The target is 2-amino-4-hydroxy-6-hydroxymethyldihydropteridine pyrophosphokinase from Gammaproteobacteria, an enzyme of folate synthesis. The site was made largely of loops, with a helix along one side, and an 85-residue minibinder met it mainly with the face of a β-sheet.

Target sequence: MAQVFVSIGSNQQRRKHIQAGITRLGQRLPDLLISPVYETAAVGFEGDPFLNLVIGFESDESPEALNEWFKAIEIEQGRQQGGKKFAPRTLDLDLLLYGDRVQAQQGLQLPRDEIEKYAFVLQPLADIVPDGVYPGRDQTFAEMWAAALAQGTMMPGQRIEWMPVTANDR

Starting binder: MEELIDFLKSKGFKLVRERPSKKTAIYVFRKPVGGVTLFVNLWFRNGKVDWVFMYVVPEDDSPAAQRVIEEFEKLYEEVLEKAKR

The predicted pose of the binder on its target:
């Protein structure tokens, strides 16, 4: 069993797609830890604001099998017109951590380097597993977040109150 | 903290996971009902409710499952009201 953490994000019909993603994950995963949800500005020049969160669970599945499953969920939530080349992406599921594994090849990046780069990943991760240590280092996620705030390299996102989505909001 | 936990248990939820810490504690509650499983993630900071995430996992799309989902949305309002205390 490995401790797995996954970043979830959406900037289109955000509550609907995040709720659907969590529902699909919950069909296989019986006791998800779910971080607070944060609203953040889009990364880059333009784009609608994102909602972002981190989830945690234990798994015996390989990182490759998990990524394959996440991709299937993303396709289900993002495909409206059959795979056109610039189709909008409505749900992002990104593997952040897989136990203490360190791997940077063959389509995997563990730990995911976005943990060090973006508040929308690090803040919810530090919420859900503050005492966890970044694999290969001697620094907890809480310490990383505190350092990022102190250095001014990241800004806190705004927490969003979360209401369950009814079936008719799908 | 204890009042909201007891409230959820009185509604038939079972505590299935917890992550206690000095400042923040996370509790995961689960209730299977009529083709639906209901979940609550309840977060406490310094003994007060800090955040709540409630979600549903339907096993089917029957009318009974839809009624359970609607009742769960009403429960959300009760949870928020108790969290203010």
């Amino acid at each position: 069993m490995a401790q797995v953490f996954v970043s979830i994000g959406s900037n289109q019909q955000r509550r609907k797609h995040i709720q659907a993603g969590i529902t699909r994950l919950g069909q296989r995963l019986p006791d998800l830890l779910i971080s607070p949800v944060y609203e953040t500005a889009a990364v880059g020049f333009e784009g609608d604001p994102f909602l972002n969160l981190v989830i945690g669970f234990e798994s015996d599945e390989s990182p490759e099998a998990l990524n394959e499953w996440f991709k299937a969920i993303e396709i289900e939530q993002g495909r409206q017109q059959g795979g056109k080349k610039f189709a909008p992406r409505t749900l992002d599921l990104d593997l952040l951590l897989y136990g203490d594994r360190v791997q940077a090849q063959q389509g995997l990046q563990l730990p995911r380097d976005e943990i060090e780069k973006y508040a929308f990943v690090l803040q919810p991760l530090a919420d859900i597993v503050p005492d966890g240590v970044y694999p290969g280092r001697d620094q907890t996620f809480a310490e990383m977040w505190a350092a990022a705030l102190a250095q001014g390299t990241m800004m806190p996102g705004q927490r969003i109150e979360w209401m369950p989505v009814t079936a008719n909001d799908r | 903290m204890e009042e909201l936990i007891d409230f959820l248990k009185s509604k038939g939820f079972k505590l299935v996971r917890e992550r206690p810490s000095k400042k923040t504690a996370i509790y995961v509650f689960r209730k299977p009902v009529g083709g639906v499983t209901l979940f609550v993630n309840l977060w406490f900071r310094n003994g007060k409710v800090d955040w709540v995430f409630m979600y549903v996992v339907p096993e089917d799309d029957s009318p009974a499952a839809q009624r359970v989902i609607e009742e769960f949305e009403k429960l959300y309002e009760e949870v928020l009201e108790k969290a203010k205390r």

On the target, the site took in the helix bearing I22 and T23, the loop from P30 to V37, the patch around D127 and I128, and the C-terminal stretch from R159 onward. Every structure here was a model, and computation, not experiment, decided whether a replacement strengthened binding, weakened it or left it alone.

## W43L

Replacing W43, on the binder's third strand, with leucine was predicted to be advantageous. The tryptophan had lain across target I34, S35, P36, D127 and I128 and hydrogen-bonded to the I34 backbone. Leucine kept only P36. Elsewhere, binder F72 reached target P164, while binder W51 left target V37. The contacts hardly explain the gain, though the bulky indole may have crowded the sheet against the loop. This mutant became the running best.

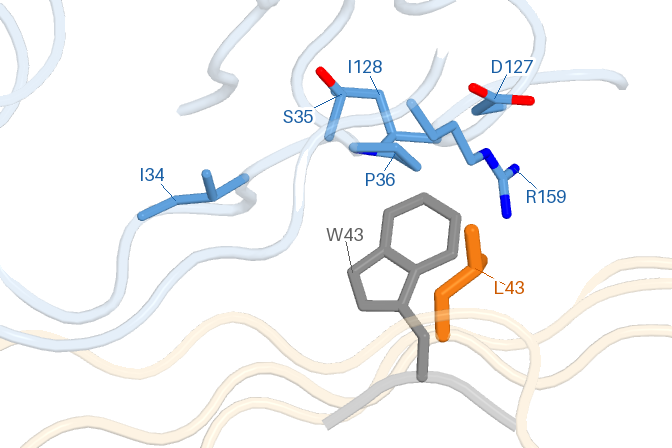
W43L, with the old side chain gray, the new one orange and target residues blue, including I34, P36 and I128. Here and below, any dashes link polar atoms that lie close in one sampled model; the text counts only contacts that most of the models share.

## L43T

Threonine at the same position was predicted to be tolerated. Smaller and more polar, it lost leucine's hold on target P36 and found no regular partner, while small gains and losses appeared elsewhere. Apparently this position did not need to grip the target. With no improvement, leucine stayed.

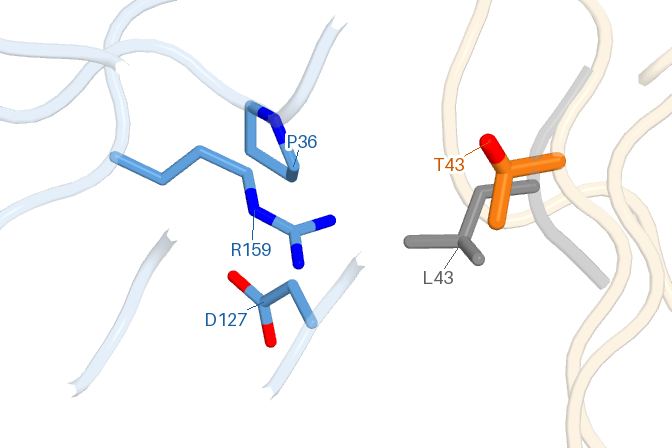
L43T near target P36, D127 and R159.

## P58Q

In the loop after the binder's fourth strand, P58Q was computed to be neutral. Proline had only grazed target T23 and Q27, whereas the glutamine residue made a backbone hydrogen bond with Q27. Binder N41 and Y76 lost their bonds to the backbone of target L32 and W162, respectively, perhaps offsetting it. Proline was retained.

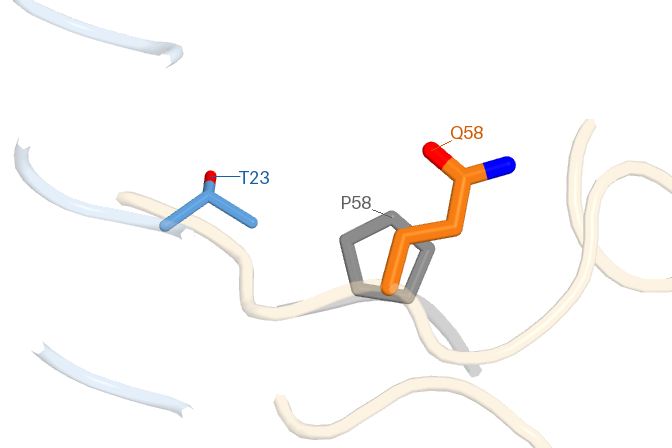
P58Q beside target T23.

## F53I and I69M

Together, F53I on the fourth strand and I69M on the second helix were predicted to be damaging. The phenylalanine had sat among target I22, I34, V37 and W162, a hydrophobic cluster well suited to an aromatic ring. Isoleucine reached I34 and W162 but left I22 and V37 uncovered. Methionine, meanwhile, gave up a faint contact with target V165. An underfilled cluster seems the likelier cause, but neither replacement was tested alone. Both were dropped.

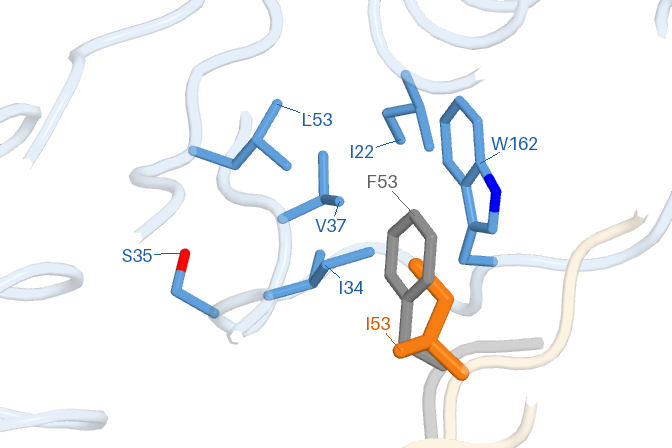
F53I among target I22, I34, V37 and W162.

## W51Y

W51Y, also on the fourth strand, was computed to be favorable. In the running best, the tryptophan had rested against target P36, R159, I160 and E161. Tyrosine preserved the P36 contact and hydrogen-bonded to the backbone of both V37 and I160. A ring with a hydroxyl that can donate and accept plausibly suited this junction, tying two target segments together. Although binder R30 lost its salt bridge to target D31, this mutant took over as the running best.

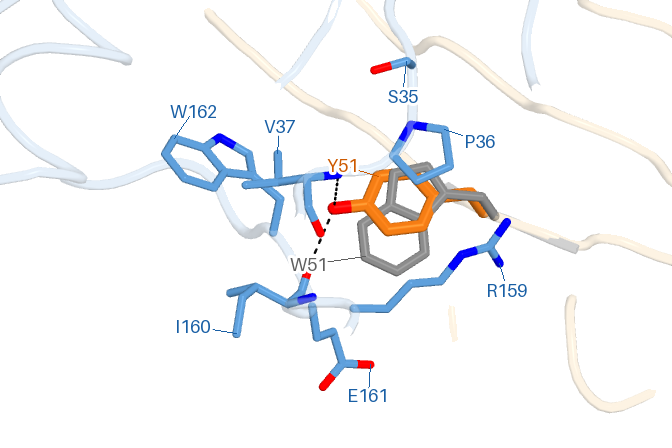
W51Y beside target P36, V37, R159 and I160.

## K82L

Near the end of the binder's second helix, K82L was predicted to be tolerated. Neither side chain engaged the target consistently, so exchanging charge for hydrophobicity had little to act on. Lysine stayed.

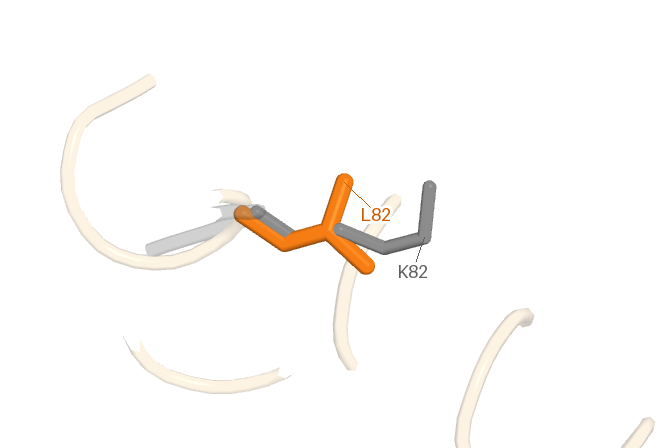
K82L, with no target residue near enough to draw.

## Q66R

Q66R, at the other end of that helix, was computed to make little difference. Arginine, like glutamine in this model, had no lasting target partner to use its charge. A new contact between binder S21 and target P130 brought no evident benefit, and the replacement was set aside.

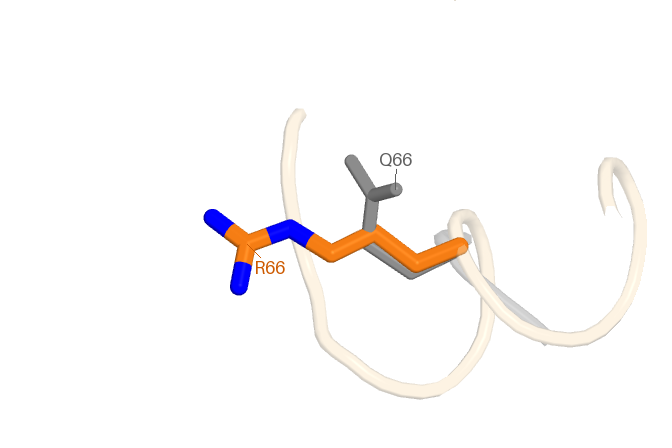
Q66R, with no target residue within drawing range.

## L80K

The second-helix replacement L80K was predicted to be tolerated. Leucine had just brushed target E161, while lysine lay against it and formed a salt bridge. The charges matched, but an ion pair at an interface edge often barely repays the cost of shedding water. The running best was unchanged.

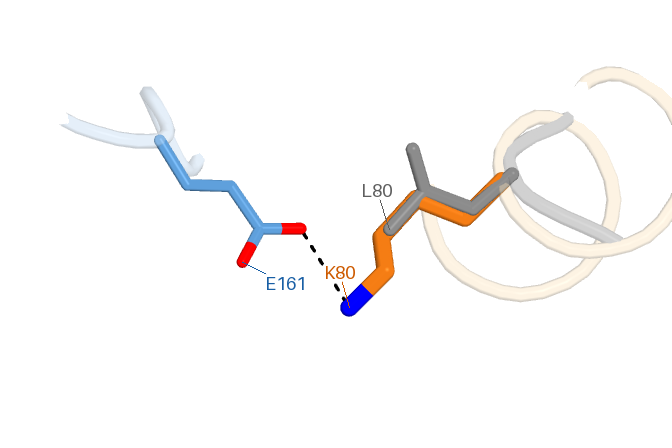
L80K next to target E161.

## F39M and F53W

Combining F39M on the third strand with F53W was computed to be neutral. Methionine loosened the contact that phenylalanine had made with target P30. Tryptophan covered the whole cluster of target I22, I34, V37 and W162, extended to L53 and hydrogen-bonded to the S35 backbone. The cluster evidently had room for a larger ring, but whether a gain there masked a loss at position 39 could not be told. Neither was kept.

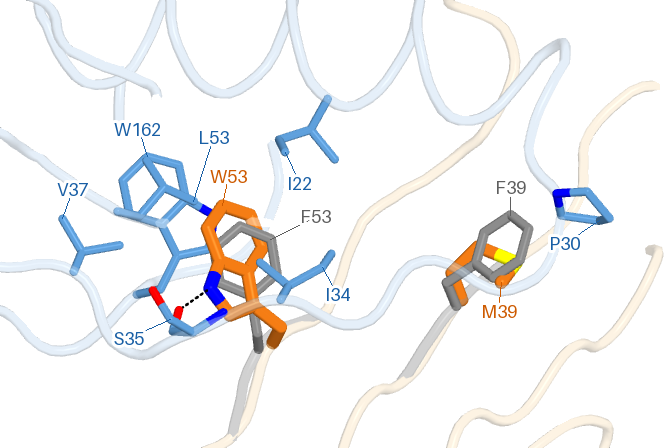
F53W and F39M, with target I22, P30, I34, V37, L53 and W162.

## D50N

Removing the charge from the fourth strand's D50, through D50N, was predicted to be tolerated. Aspartate had held target R159 by a backbone hydrogen bond and a salt bridge. Asparagine kept the former and substituted a neutral hydrogen bond for the latter, suggesting that the charge was dispensable. Aspartate remained.

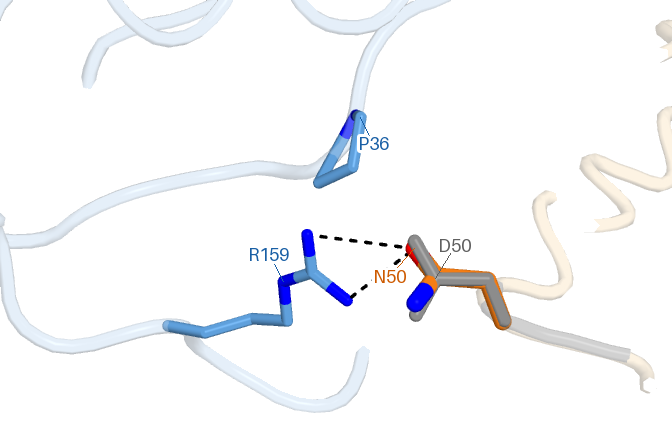
D50N near target P36 and R159.

## E73K and L80K

Two lysines on the second helix, E73K and L80K, were predicted to be advantageous together. E73 had touched target V165 and hydrogen-bonded to the T166 backbone. K73 instead lay along P164 and formed a salt bridge with D169, and K80 again paired with target E161. Binder D61 also gained a salt bridge to target R170, and binder E59 settled against target A20 and T23.

Positive charge plausibly complemented the acidic residues of the target's tail. Since L80K alone had been neutral in the same background, the gain probably needed E73K, though possibly only in partnership with K80. Both entered the running best.

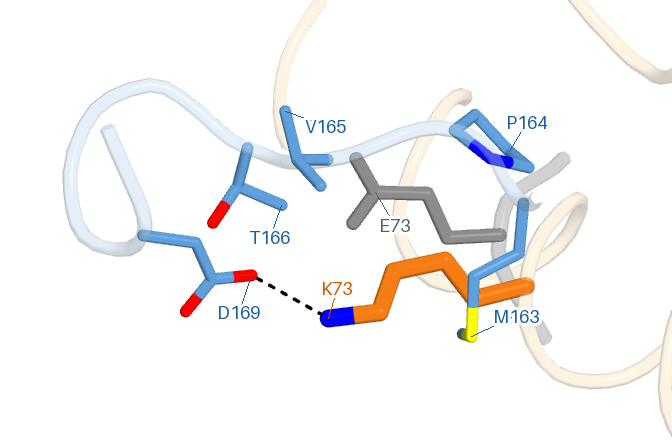
E73K alongside target P164, V165, T166 and D169.

## R17K and I69V

R17K on the first strand, paired with I69V, was computed to be neutral. Lysine preserved arginine's contacts with target D31 and L33 but not its hydrogen bond to the D31 backbone. Valine retained isoleucine's contact with target T166 and added P164. These conservative replacements offered no net gain and were not adopted.

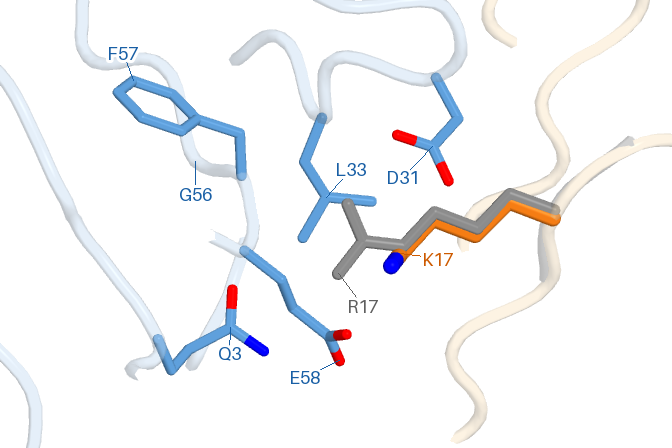
R17K near target Q3, D31, L33 and E58.

## R19F

Further along the first strand, R19F was predicted to be tolerated. Arginine had touched target L33 and V129 and formed a salt bridge with D131; the ring kept only L33. New contacts nearby may have compensated, including a backbone hydrogen bond between binder K22 and target D131, and binder T24 against target P130. Arginine stayed.

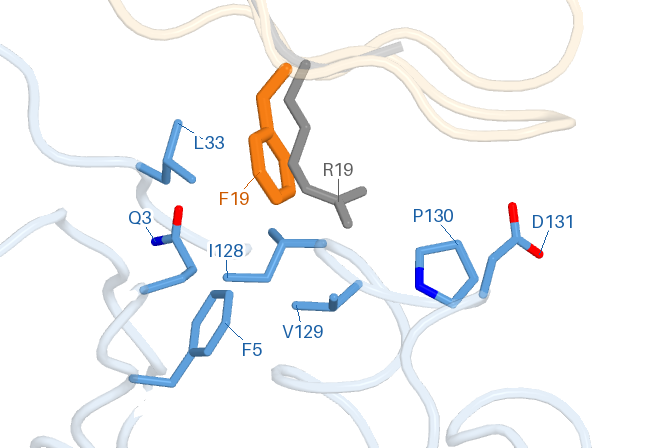
R19F near target L33, V129 and D131.

## S21M and D50V

The mutant carrying S21M, in a binder loop, and D50V was computed to be about level with the running best. Serine had skimmed target P130 and D131, and the longer methionine leaned on P130. Valine lost the salt bridge to target R159 but kept the backbone hydrogen bond, as asparagine had. Binder R19 also lost its bridge to target D131. Again the charge at position 50 looked optional, and neither replacement went forward.

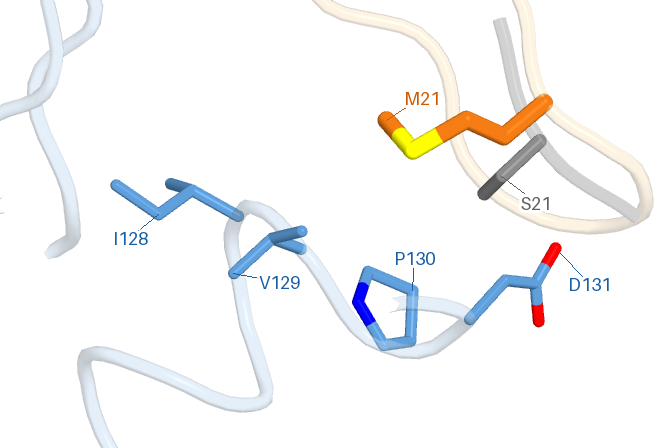
S21M near target I128, V129, P130 and D131.

## R17K

On its own, R17K was predicted to be tolerated. Lysine once more lay against target D31 and L33 without bonding to the D31 backbone, and binder N41 lost its bond to the backbone of target L32. A long side chain covering this loop seemed sufficient. Arginine was retained.

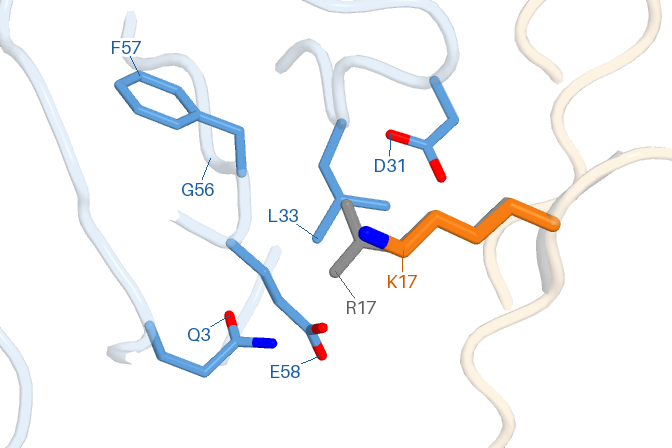
R17K beside target D31, L33 and E58.

## S21M and V52L

Pairing S21M with the fourth-strand replacement V52L was computed to leave binding essentially unchanged. Methionine contacted target P130 and D131 more fully than serine had, while leucine, like valine, scarcely reached target W162. Binder R19 and Y76 slipped off target L33 and W162, respectively. The added hydrophobic bulk brought no net benefit and was not kept.

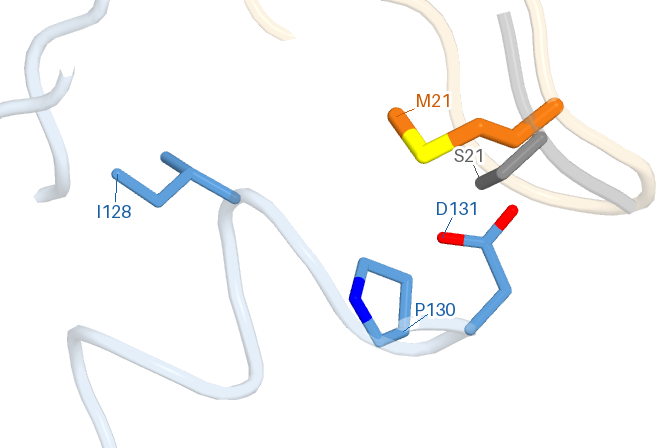
S21M beside target I128, P130 and D131.

## D61E

Lengthening the binder's loop residue D61 by one methylene, D61E, was predicted to be tolerated. Glutamate maintained the salt bridge to target R170 but lost aspartate's contact with A167. Either acid could apparently reach the flexible arginine, and the running best stood.

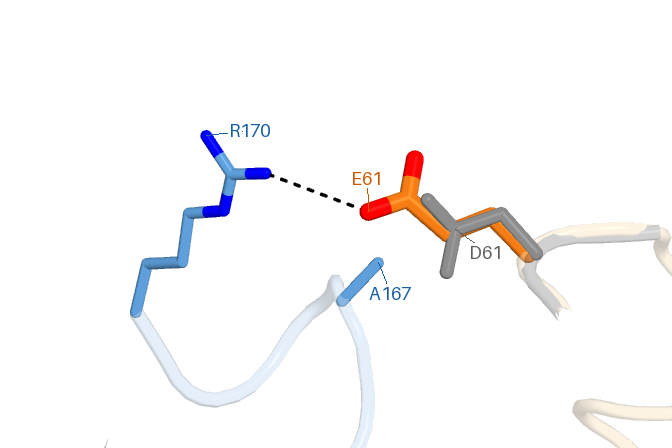
D61E with target A167 and R170.

## The resulting design

The best design overall carried W43L, W51Y, E73K and L80K. It was predicted to bind far better than the starting design, and its interface was modelled with confidence.

Final binder: MEELIDFLKSKGFKLVRERPSKKTAIYVFRKPVGGVTLFVNLLFRNGKVDYVFMYVVPEDDSPAAQRVIEEFKKLYEEVKEKAKR

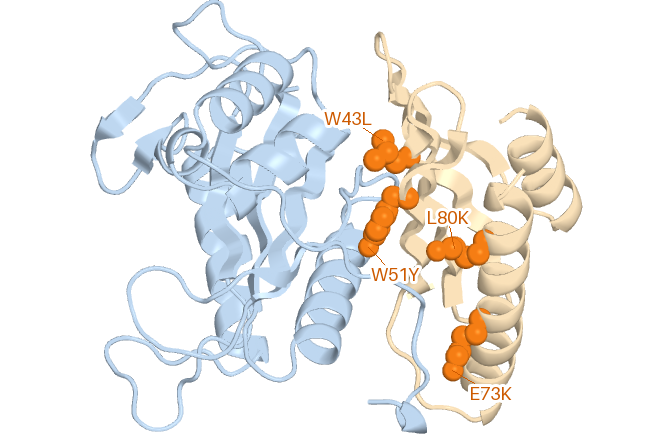
The whole final complex, with the target pale blue, the binder pale orange and side chains that differ from the start as orange spheres.

## What this target wants

The predictions favored an aromatic center on the binder's fourth strand. F53 filled the cluster of target I22, I34, V37 and W162, with binder Y55 also covering I22 and I34. At binder position 51, tyrosine was preferred to tryptophan, probably for its bonds to the backbone of target V37 and I160. At position 43, beside target P36, a modest side chain served best: leucine outdid tryptophan, and threonine matched leucine. Binder N41 and V56 added hydrogen bonds to the target's loop and helix, though neither was varied.

Along the target's tail, the models favored binder K73 and K80 together, facing D169 and E161, with an acid at position 61 opposite R170. Binder F72 and Y76 supplied aromatic contacts with target W162 to P164 there. Positions 17, 19, 21, 50 and 58 accepted the replacements tried without predicted gain, as did 66 and 82.

The predictions argued against a bulky tryptophan at 43 and, less certainly because I69M accompanied it, against shrinking F53 to isoleucine. They also gave little reason to expect tighter binding from a lone extra salt bridge or hydrophobic contact at the rim.